Q: Which surface of the target does this antibody Fv cover? The target is the PAN domain of the Arabidopsis thaliana G-type lectin S-receptor-like serine/threonine-protein kinase At1g11280.

Target sequence: CQANLSTKTQGKGVDVFYRLANVKPPDLYEYASFVDADQCHQGCLSNCSCSAFAYITGIGCLLWNHELIDTIRYSVGGEFLSIRL

Starting Fv: VH: QVQLVQSGAEVKKPGASVKVSCKAFGYTFTSGFIHWVRQAPGQGLEWVGWIDPGNGDTNYAQKFQGRVTMTRDTSISTAYMELSRLRSDDTAVYYCARFGEKVPGFLIWGQGTMVTVSS VL: DIQMTQSPSSVSASVGDRVTIACRASESVFVGVNWYQQRPGKAPQLLIYATSNLVSGVPSRFSGSGSGTDFTLTINSLQPEDFATYYCQQLSSNQATFGGGTKLEIK

Co-folded model of the target and the binder:
Amino acid sequence: CQANLSTKTQGKGVDVFYRLANVKPPDLYEYASFVDADQCHQGCLSNCSCSAFAYITGIGCLLWNHELIDTIRYSVGGEFLSIRL
Amino acid sequence: QVQLVQSGAEVKKPGASVKVSCKAFGYTFTSGFIHWVRQAPGQGLEWVGWIDPGNGDTNYAQKFQGRVTMTRDTSISTAYMELSRLRSDDTAVYYCARFGEKVPGFLIWGQGTMVTVSS
Amino acid sequence: DIQMTQSPSSVSASVGDRVTIACRASESVFVGVNWYQQRPGKAPQLLIYATSNLVSGVPSRFSGSGSGTDFTLTINSLQPEDFATYYCQQLSSNQATFGGGTKLEIK
């Protein structure tokens, strides 16, 4: 994925996100005040450095603009985390 | 300049209702949640709930469920919080607040509205 | 429901002192903890978000740390303007729970 070449999503779904339930989100997130999950998804999709996102109702969008290290430890009772494949 | 401006002080009797307004300036009103926080005199901060100004969805703290109603009027960029069946321990300053665009915390606060409930 | 326990409830200190304020959550908080300063008669002001990030314009003598359930705010070399009440806050599961506050008074 290259941000300059993908400034307009071509509608082909080249980047696919896998959604994990009940995961404790990793540290070192960046925040965006998006008001729904679709906006959060598009915010991550349009930035090739973004490897994962989580949307938390009433709070907003958490974005991981780096490689994930500690999310594989799967926690019970966590939020949904969407990881770029 | 991003700003939240609230309605003026209110004095109410027990059993009445109060409706506090919060008008937004300097940003797109529907772009972020509006939260309400209260503070009784000499006491700490207490979160009341939030409203999504775009679609009107709300979430209230359990303590206020059934007594609080949050609404908005997007044509005048204004959020409202109504608290019913008032008691003397509802006497507090009521704030509206919102997060920053890149900051997950209440960066912007209204000036507060004093609501006094007295017999 | 997540409870936030803040200690101490008050502290008396002198200009130049180092002060540490603690905040403990009843469950692990993953978004991190925010810290607010409130002067009498004023709305609270955000100092630190997501545990350790200073809001733009906040002096570097303020710092935050912690993880899981235990979080701290540290003020190094207190200044006269730092005498105020401080609150911690967590944001998870549609809640915004505050601690009980710590009043920092001049000795």

A: It covers a patch of strands and loops, including the turn from Ile56 to Ile59, Tyr29, Tyr31, Pro25 and Glu79. VH Phe33, His35 and Trp50 gather around target Gly58, VH Phe99 lies against target Tyr31 and Ile59, and VL Phe30 and Val31 meet target Pro25 and Tyr29, respectively. Numbering is sequential along each chain. All structures and binding effects here are computed, not measured.

Q: What happens in the step VH p.Ser31Leu + p.Phe99Asp?

A: It is computed to be strongly unfavorable, and no reliable pose emerges. Ser31 only grazes the target, so the likelier cause is a charge replacing the ring against target Tyr31 and Ile59, though neither replacement is isolated.

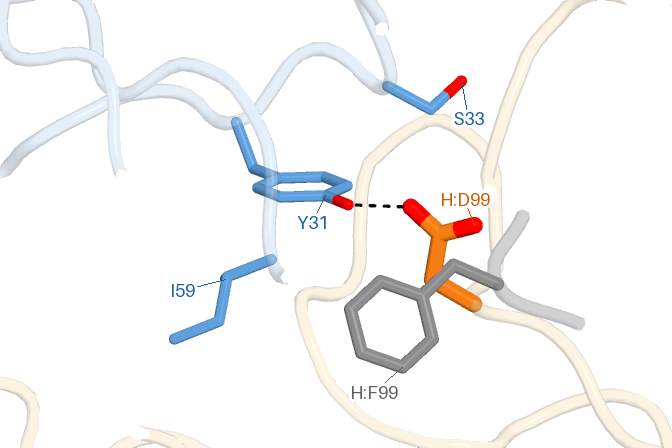
VH p.Phe99Asp near target Tyr31, Ser33 and Ile59, with the old side chain gray, the new one orange and target residues blue. These views use one predicted model apiece and draw its polar contacts as dashes; the discussion ignores those that don't recur across predictions.

Q: And VH p.Phe33Tyr + p.Phe99Lys?

A: This too is computed to be strongly unfavorable, with no dependable pose. Both pairs put a charge at VH 99, suggesting that its hydrophobic surroundings suit neither sign.

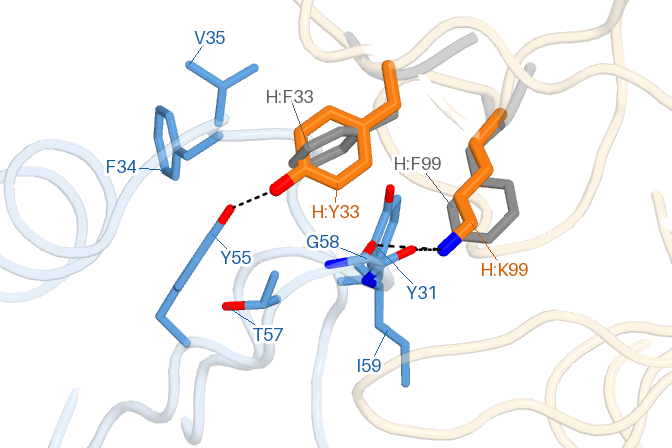
VH p.Phe33Tyr + p.Phe99Lys near target Tyr31, Gly58 and Ile59.

Q: What about VH p.Gly32Asn + p.Phe33Tyr?

A: The pair is computed to be neutral and is not kept. In CDR-H1, Asn32 hydrogen-bonds to target Ser33, and Tyr33 to target Tyr55 and the Gly58 backbone. Such bonds may only repay the cost of shedding water.

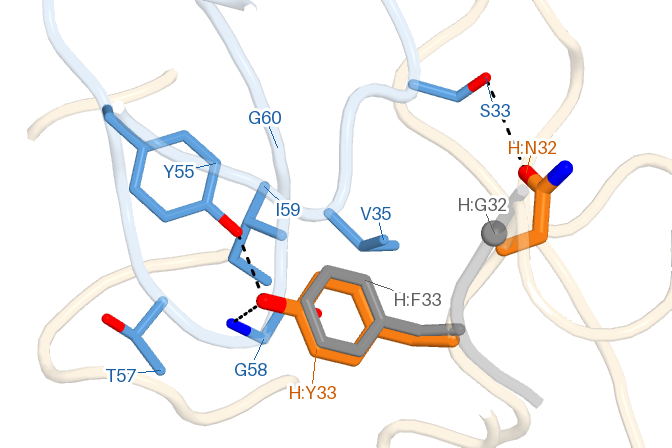
VH p.Gly32Asn + p.Phe33Tyr near target Ser33, Tyr55 and Gly58.

Q: How does VH p.Val103Phe + VL p.Ala50Val fare?

A: It is computed to be unfavorable. VL Val50 gains packing against target Tyr29, but VL Val31 loses its own there, and VH Phe103 still only skims target Tyr31. VH Phe99 comes off that tyrosine, and VH Glu101 loses its backbone bond to target Ser33.

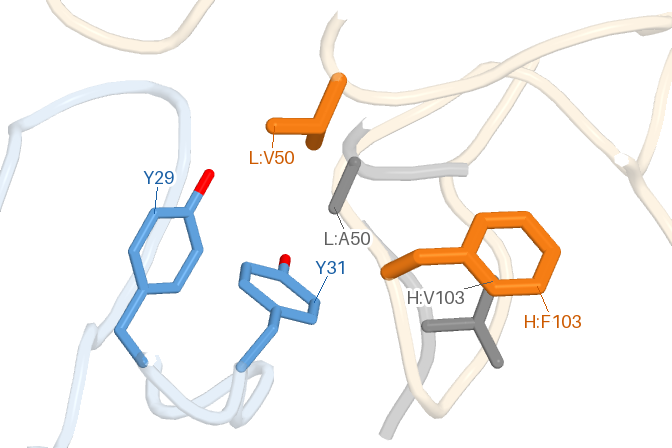
VH p.Val103Phe + VL p.Ala50Val near target Tyr29 and Tyr31.

Q: And VH p.Lys102Leu alone?

A: This CDR-H3 replacement is computed to be unfavorable. Both side chains merely brush target Tyr31, so the contacts do not explain it.

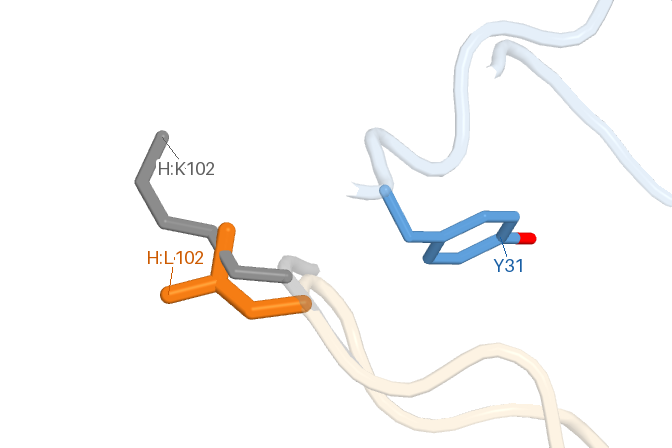
VH p.Lys102Leu near target Tyr31.

Q: What does VH p.Phe33Tyr + VL p.Phe30Leu do?

A: It is computed to be favorable and becomes the parent sequence, on which further replacements are made. VH Tyr33 again bonds to target Tyr55 and the Gly58 backbone. In CDR-L1, the smaller Leu30 keeps target Pro25 and Glu79 while trading Lys24 and Ile56 for Tyr74. Either replacement could be responsible.

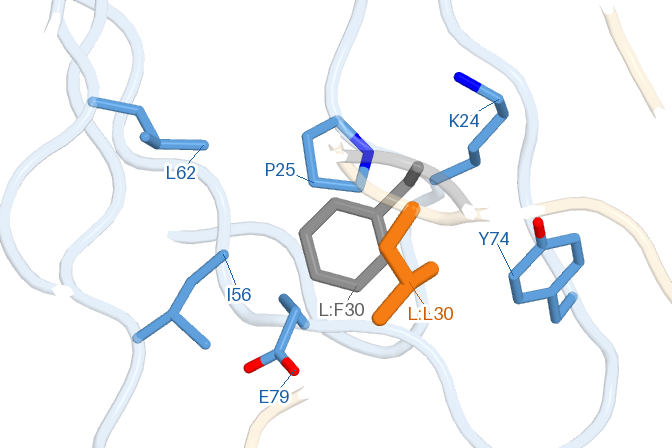
VL p.Phe30Leu near target Pro25, Tyr74 and Glu79.

Q: What follows from VH p.Gly32Val?

A: The effect is computed to be unfavorable. Valine hardly reaches target Ser33 and Val35, while VH Pro104 loses target Tyr29 and VL Leu30 loses target Pro25, despite gains elsewhere. Since asparagine appears tolerated here, valine's branching close to the backbone may disturb the loop.

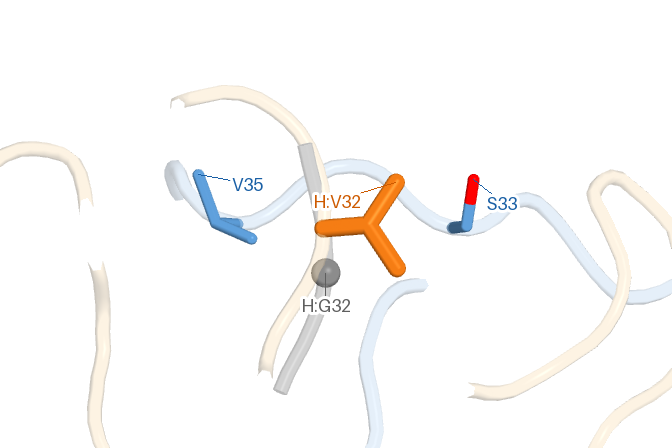
VH p.Gly32Val near target Ser33 and Val35.

Q: And VH p.Tyr33Phe + VL p.Ala96Ser?

A: Computed to be neutral, this leaves the parent sequence unchanged. VH Phe33 lacks the hydroxyl's bonds but still rests on target Gly58 and Ile59, and VL 96 has no stable contact either way. This hints that VL Leu30 matters more than the hydroxyl in the earlier gain.

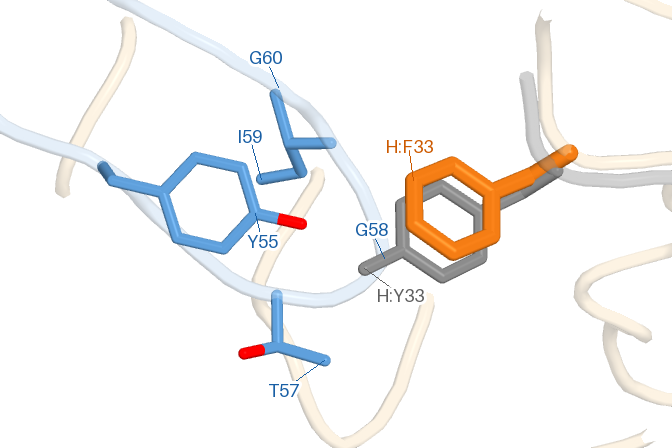
VH p.Tyr33Phe near target Tyr55, Gly58 and Ile59.

Q: What about VH p.Tyr33Gln + p.Trp50Thr?

A: Removing both rings is computed to be unfavorable. Gln33 retains only target Gly58, and Thr50 in CDR-H2 loses tryptophan's packing on target Thr57 and Gly58. VL Asn94 picks up target Thr57, but broad aromatic faces probably cover this turn better.

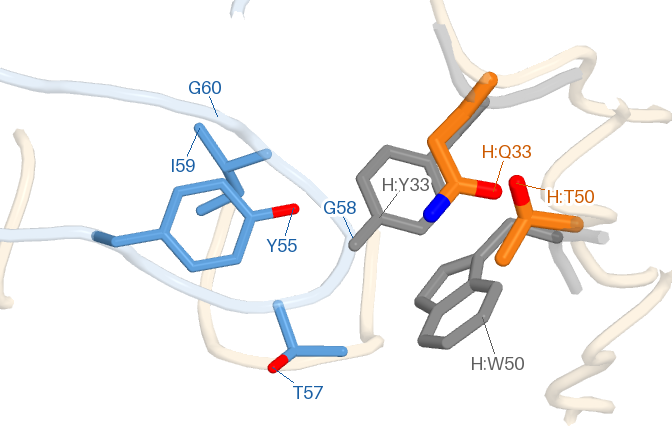
VH p.Tyr33Gln + p.Trp50Thr near target Thr57, Gly58 and Ile59.

Q: How does VH p.Trp50Asn + p.Val103Phe compare with the parent sequence?

A: It is also computed to be unfavorable. Asn50 scarcely reaches target Gly58, and Phe103 adds no packing. As with the earlier Phe103 variant, VH Phe99 loses target Tyr31 and VH Glu101 loses target Ser33, so both replacements may contribute.

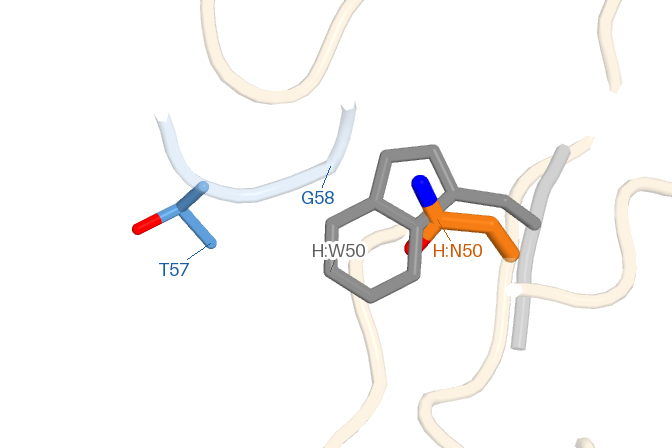
VH p.Trp50Asn near target Thr57 and Gly58.

Q: And VH p.His35Tyr?

A: This step is computed to be slightly favorable and is carried forward. In the parent sequence His35 has only a marginal contact with target Gly58, whereas the longer tyrosine hydrogen-bonds to its backbone. Losing the bond between VH Glu101 and target Ser33 may limit the gain.

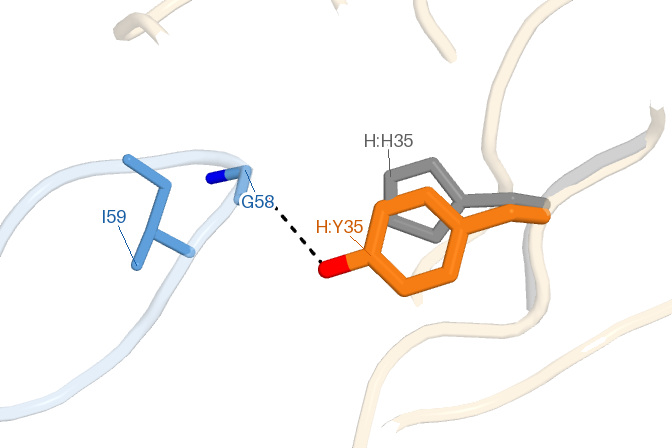
VH p.His35Tyr near target Gly58 and Ile59.

Q: What comes of VH p.Phe99Met + p.Lys102Thr?

A: Together they are computed to be neutral and are not kept. Met99 covers target Tyr31 and Ile59 as phenylalanine does, suggesting that hydrophobic bulk matters more than a ring. Thr102, like lysine, just grazes target Tyr31.

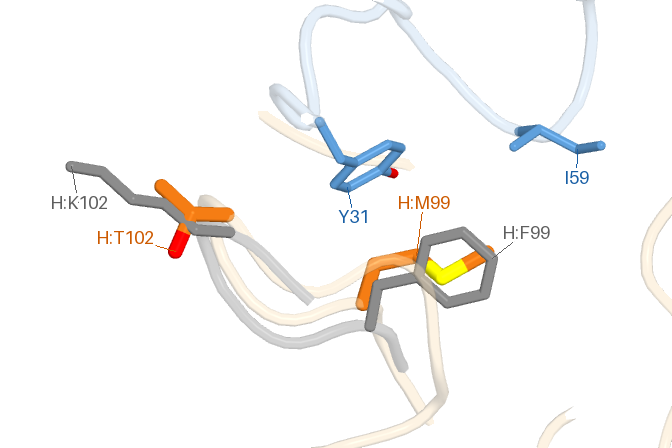
VH p.Phe99Met + p.Lys102Thr near target Tyr31 and Ile59.

Q: And VH p.Lys102Thr by itself?

A: It is computed to be neutral too, so lysine stays. Contact with target Tyr31 remains slight. This supports reading VH Met99 as tolerated in its own right.

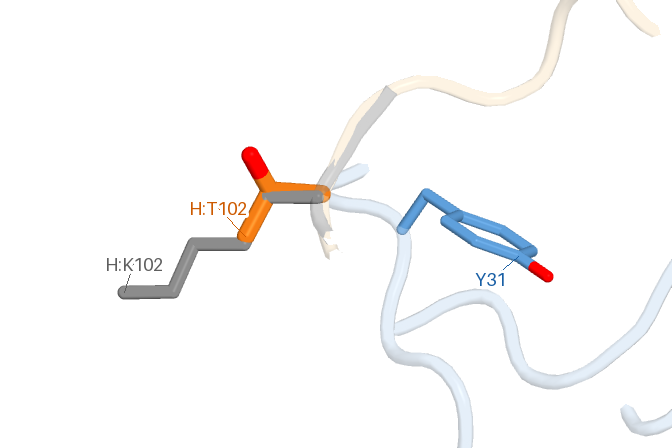
VH p.Lys102Thr near target Tyr31.

Q: What happens in CDR-L3 with VL p.Leu91Tyr + p.Ser93His?

A: The result is computed to be unfavorable. Tyr91 meets target Ile59 as leucine does, while His93 shifts its faint contacts from the turn toward target Gly77 and Gly78. VL Val31 loses packing on target Tyr29, so the added bulk may displace CDR-L1.

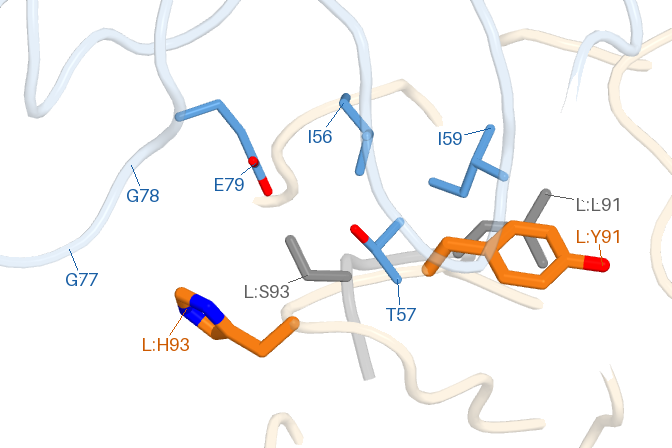
VL p.Leu91Tyr + p.Ser93His near target Ile59, Gly78 and Glu79.

Q: And VH p.Thr30Ile + p.Trp50Lys?

A: That pair is computed to be strongly unfavorable, with no trustworthy pose. Thr30 is peripheral, so losing tryptophan's cover of target Thr57 and Gly58 is the likelier cause, although Trp50 is never replaced alone.

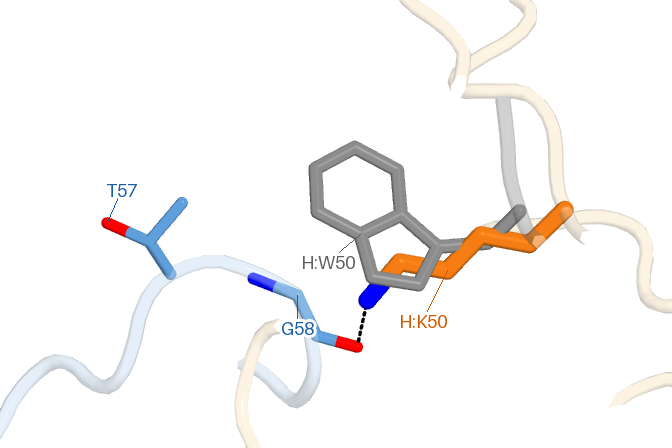
VH p.Trp50Lys near target Thr57 and Gly58.

Q: What does VH p.Gly100Trp + VL p.Val31Trp give?

A: It is computed to be favorable, and both enter the parent sequence. VL Trp31 keeps valine's backbone bond to target Tyr29 and its packing on Tyr29 and Ile59, then extends to target Pro25, Ile56, Leu62, Trp64 and Glu79. Filling this largely hydrophobic patch plausibly explains the gain. VH Trp100 has no stable contact but could reshape CDR-H3, where Lys102 gains a salt bridge to target Glu30 and a backbone bond to target Tyr31, so the credit cannot be divided. VH Tyr33 loses its bond to target Tyr55.

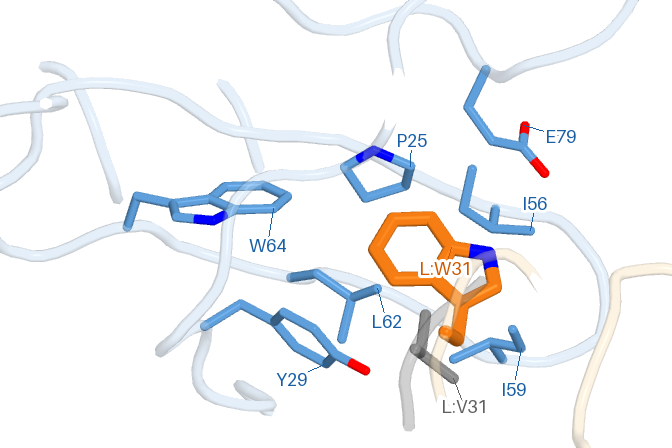
VL p.Val31Trp near target Pro25, Tyr29, Ile56, Leu62 and Trp64.

Q: And VH p.Lys102Ile + VL p.Gly32Met?

A: This is computed to be strongly unfavorable, leaving no reliable pose. Isoleucine cannot form the salt bridge to target Glu30, and methionine may crowd VL Trp31 where glycine only brushes target Tyr29. Either could account for it.

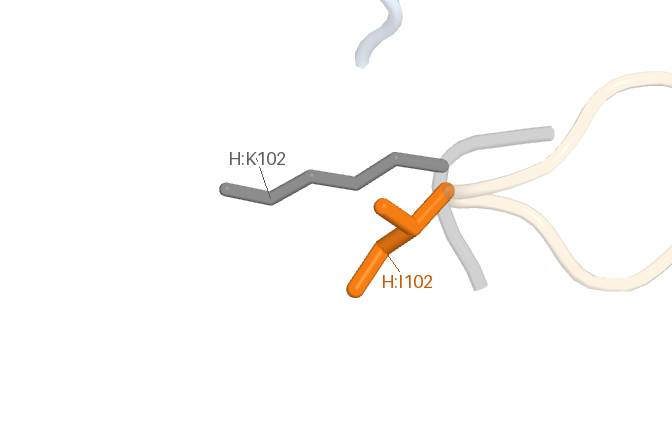
VH p.Lys102Ile, with the parent binder laid onto the new pose.

Q: Where does that leave the design?

A: The best overall carries VH p.Phe33Tyr + p.His35Tyr + p.Gly100Trp and VL p.Phe30Leu + p.Val31Trp. It is computed to be far more favorable than the start, with moderate confidence in the predicted interface.

Its sequence: VH: QVQLVQSGAEVKKPGASVKVSCKAFGYTFTSGYIYWVRQAPGQGLEWVGWIDPGNGDTNYAQKFQGRVTMTRDTSISTAYMELSRLRSDDTAVYYCARFWEKVPGFLIWGQGTMVTVSS VL: DIQMTQSPSSVSASVGDRVTIACRASESVLWGVNWYQQRPGKAPQLLIYATSNLVSGVPSRFSGSGSGTDFTLTINSLQPEDFATYYCQQLSSNQATFGGGTKLEIK

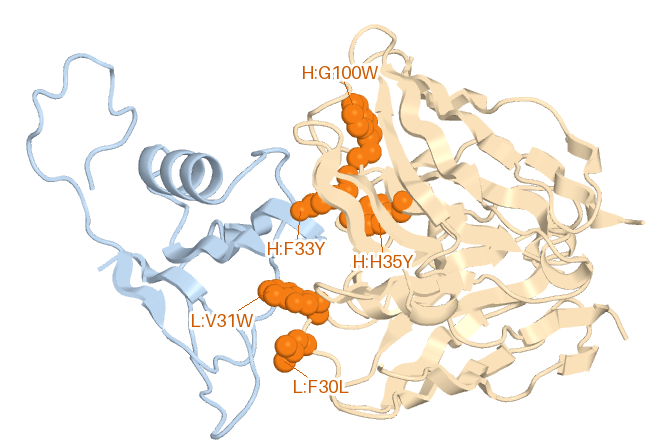
The whole final complex, with the target pale blue, the binder pale orange and side chains that differ from the start as orange spheres.

Q: What does this target want from a binder?

A: The predictions favor aromatic cover of the target's Thr57 to Ile59 turn: tyrosine or phenylalanine at VH 33, tryptophan at VH 50 and, by a small margin, tyrosine at VH 35 to reach the backbone. Against target Tyr31 and Ile59, they favor phenylalanine or methionine at VH 99. Around target Pro25 and Tyr29, they favor leucine at VL 30 beside a large tryptophan at VL 31, and in that setting VH Lys102 pairs with target Glu30.

They disfavor charge at VH 99, small polar or charged residues at VH 50, valine at VH 32, leucine or isoleucine at VH 102, and extra bulk at VH 103 or VL 32, 91 and 93. Most of these preferences are inferred from paired replacements, and added hydrogen bonds alone do not reliably improve predicted binding.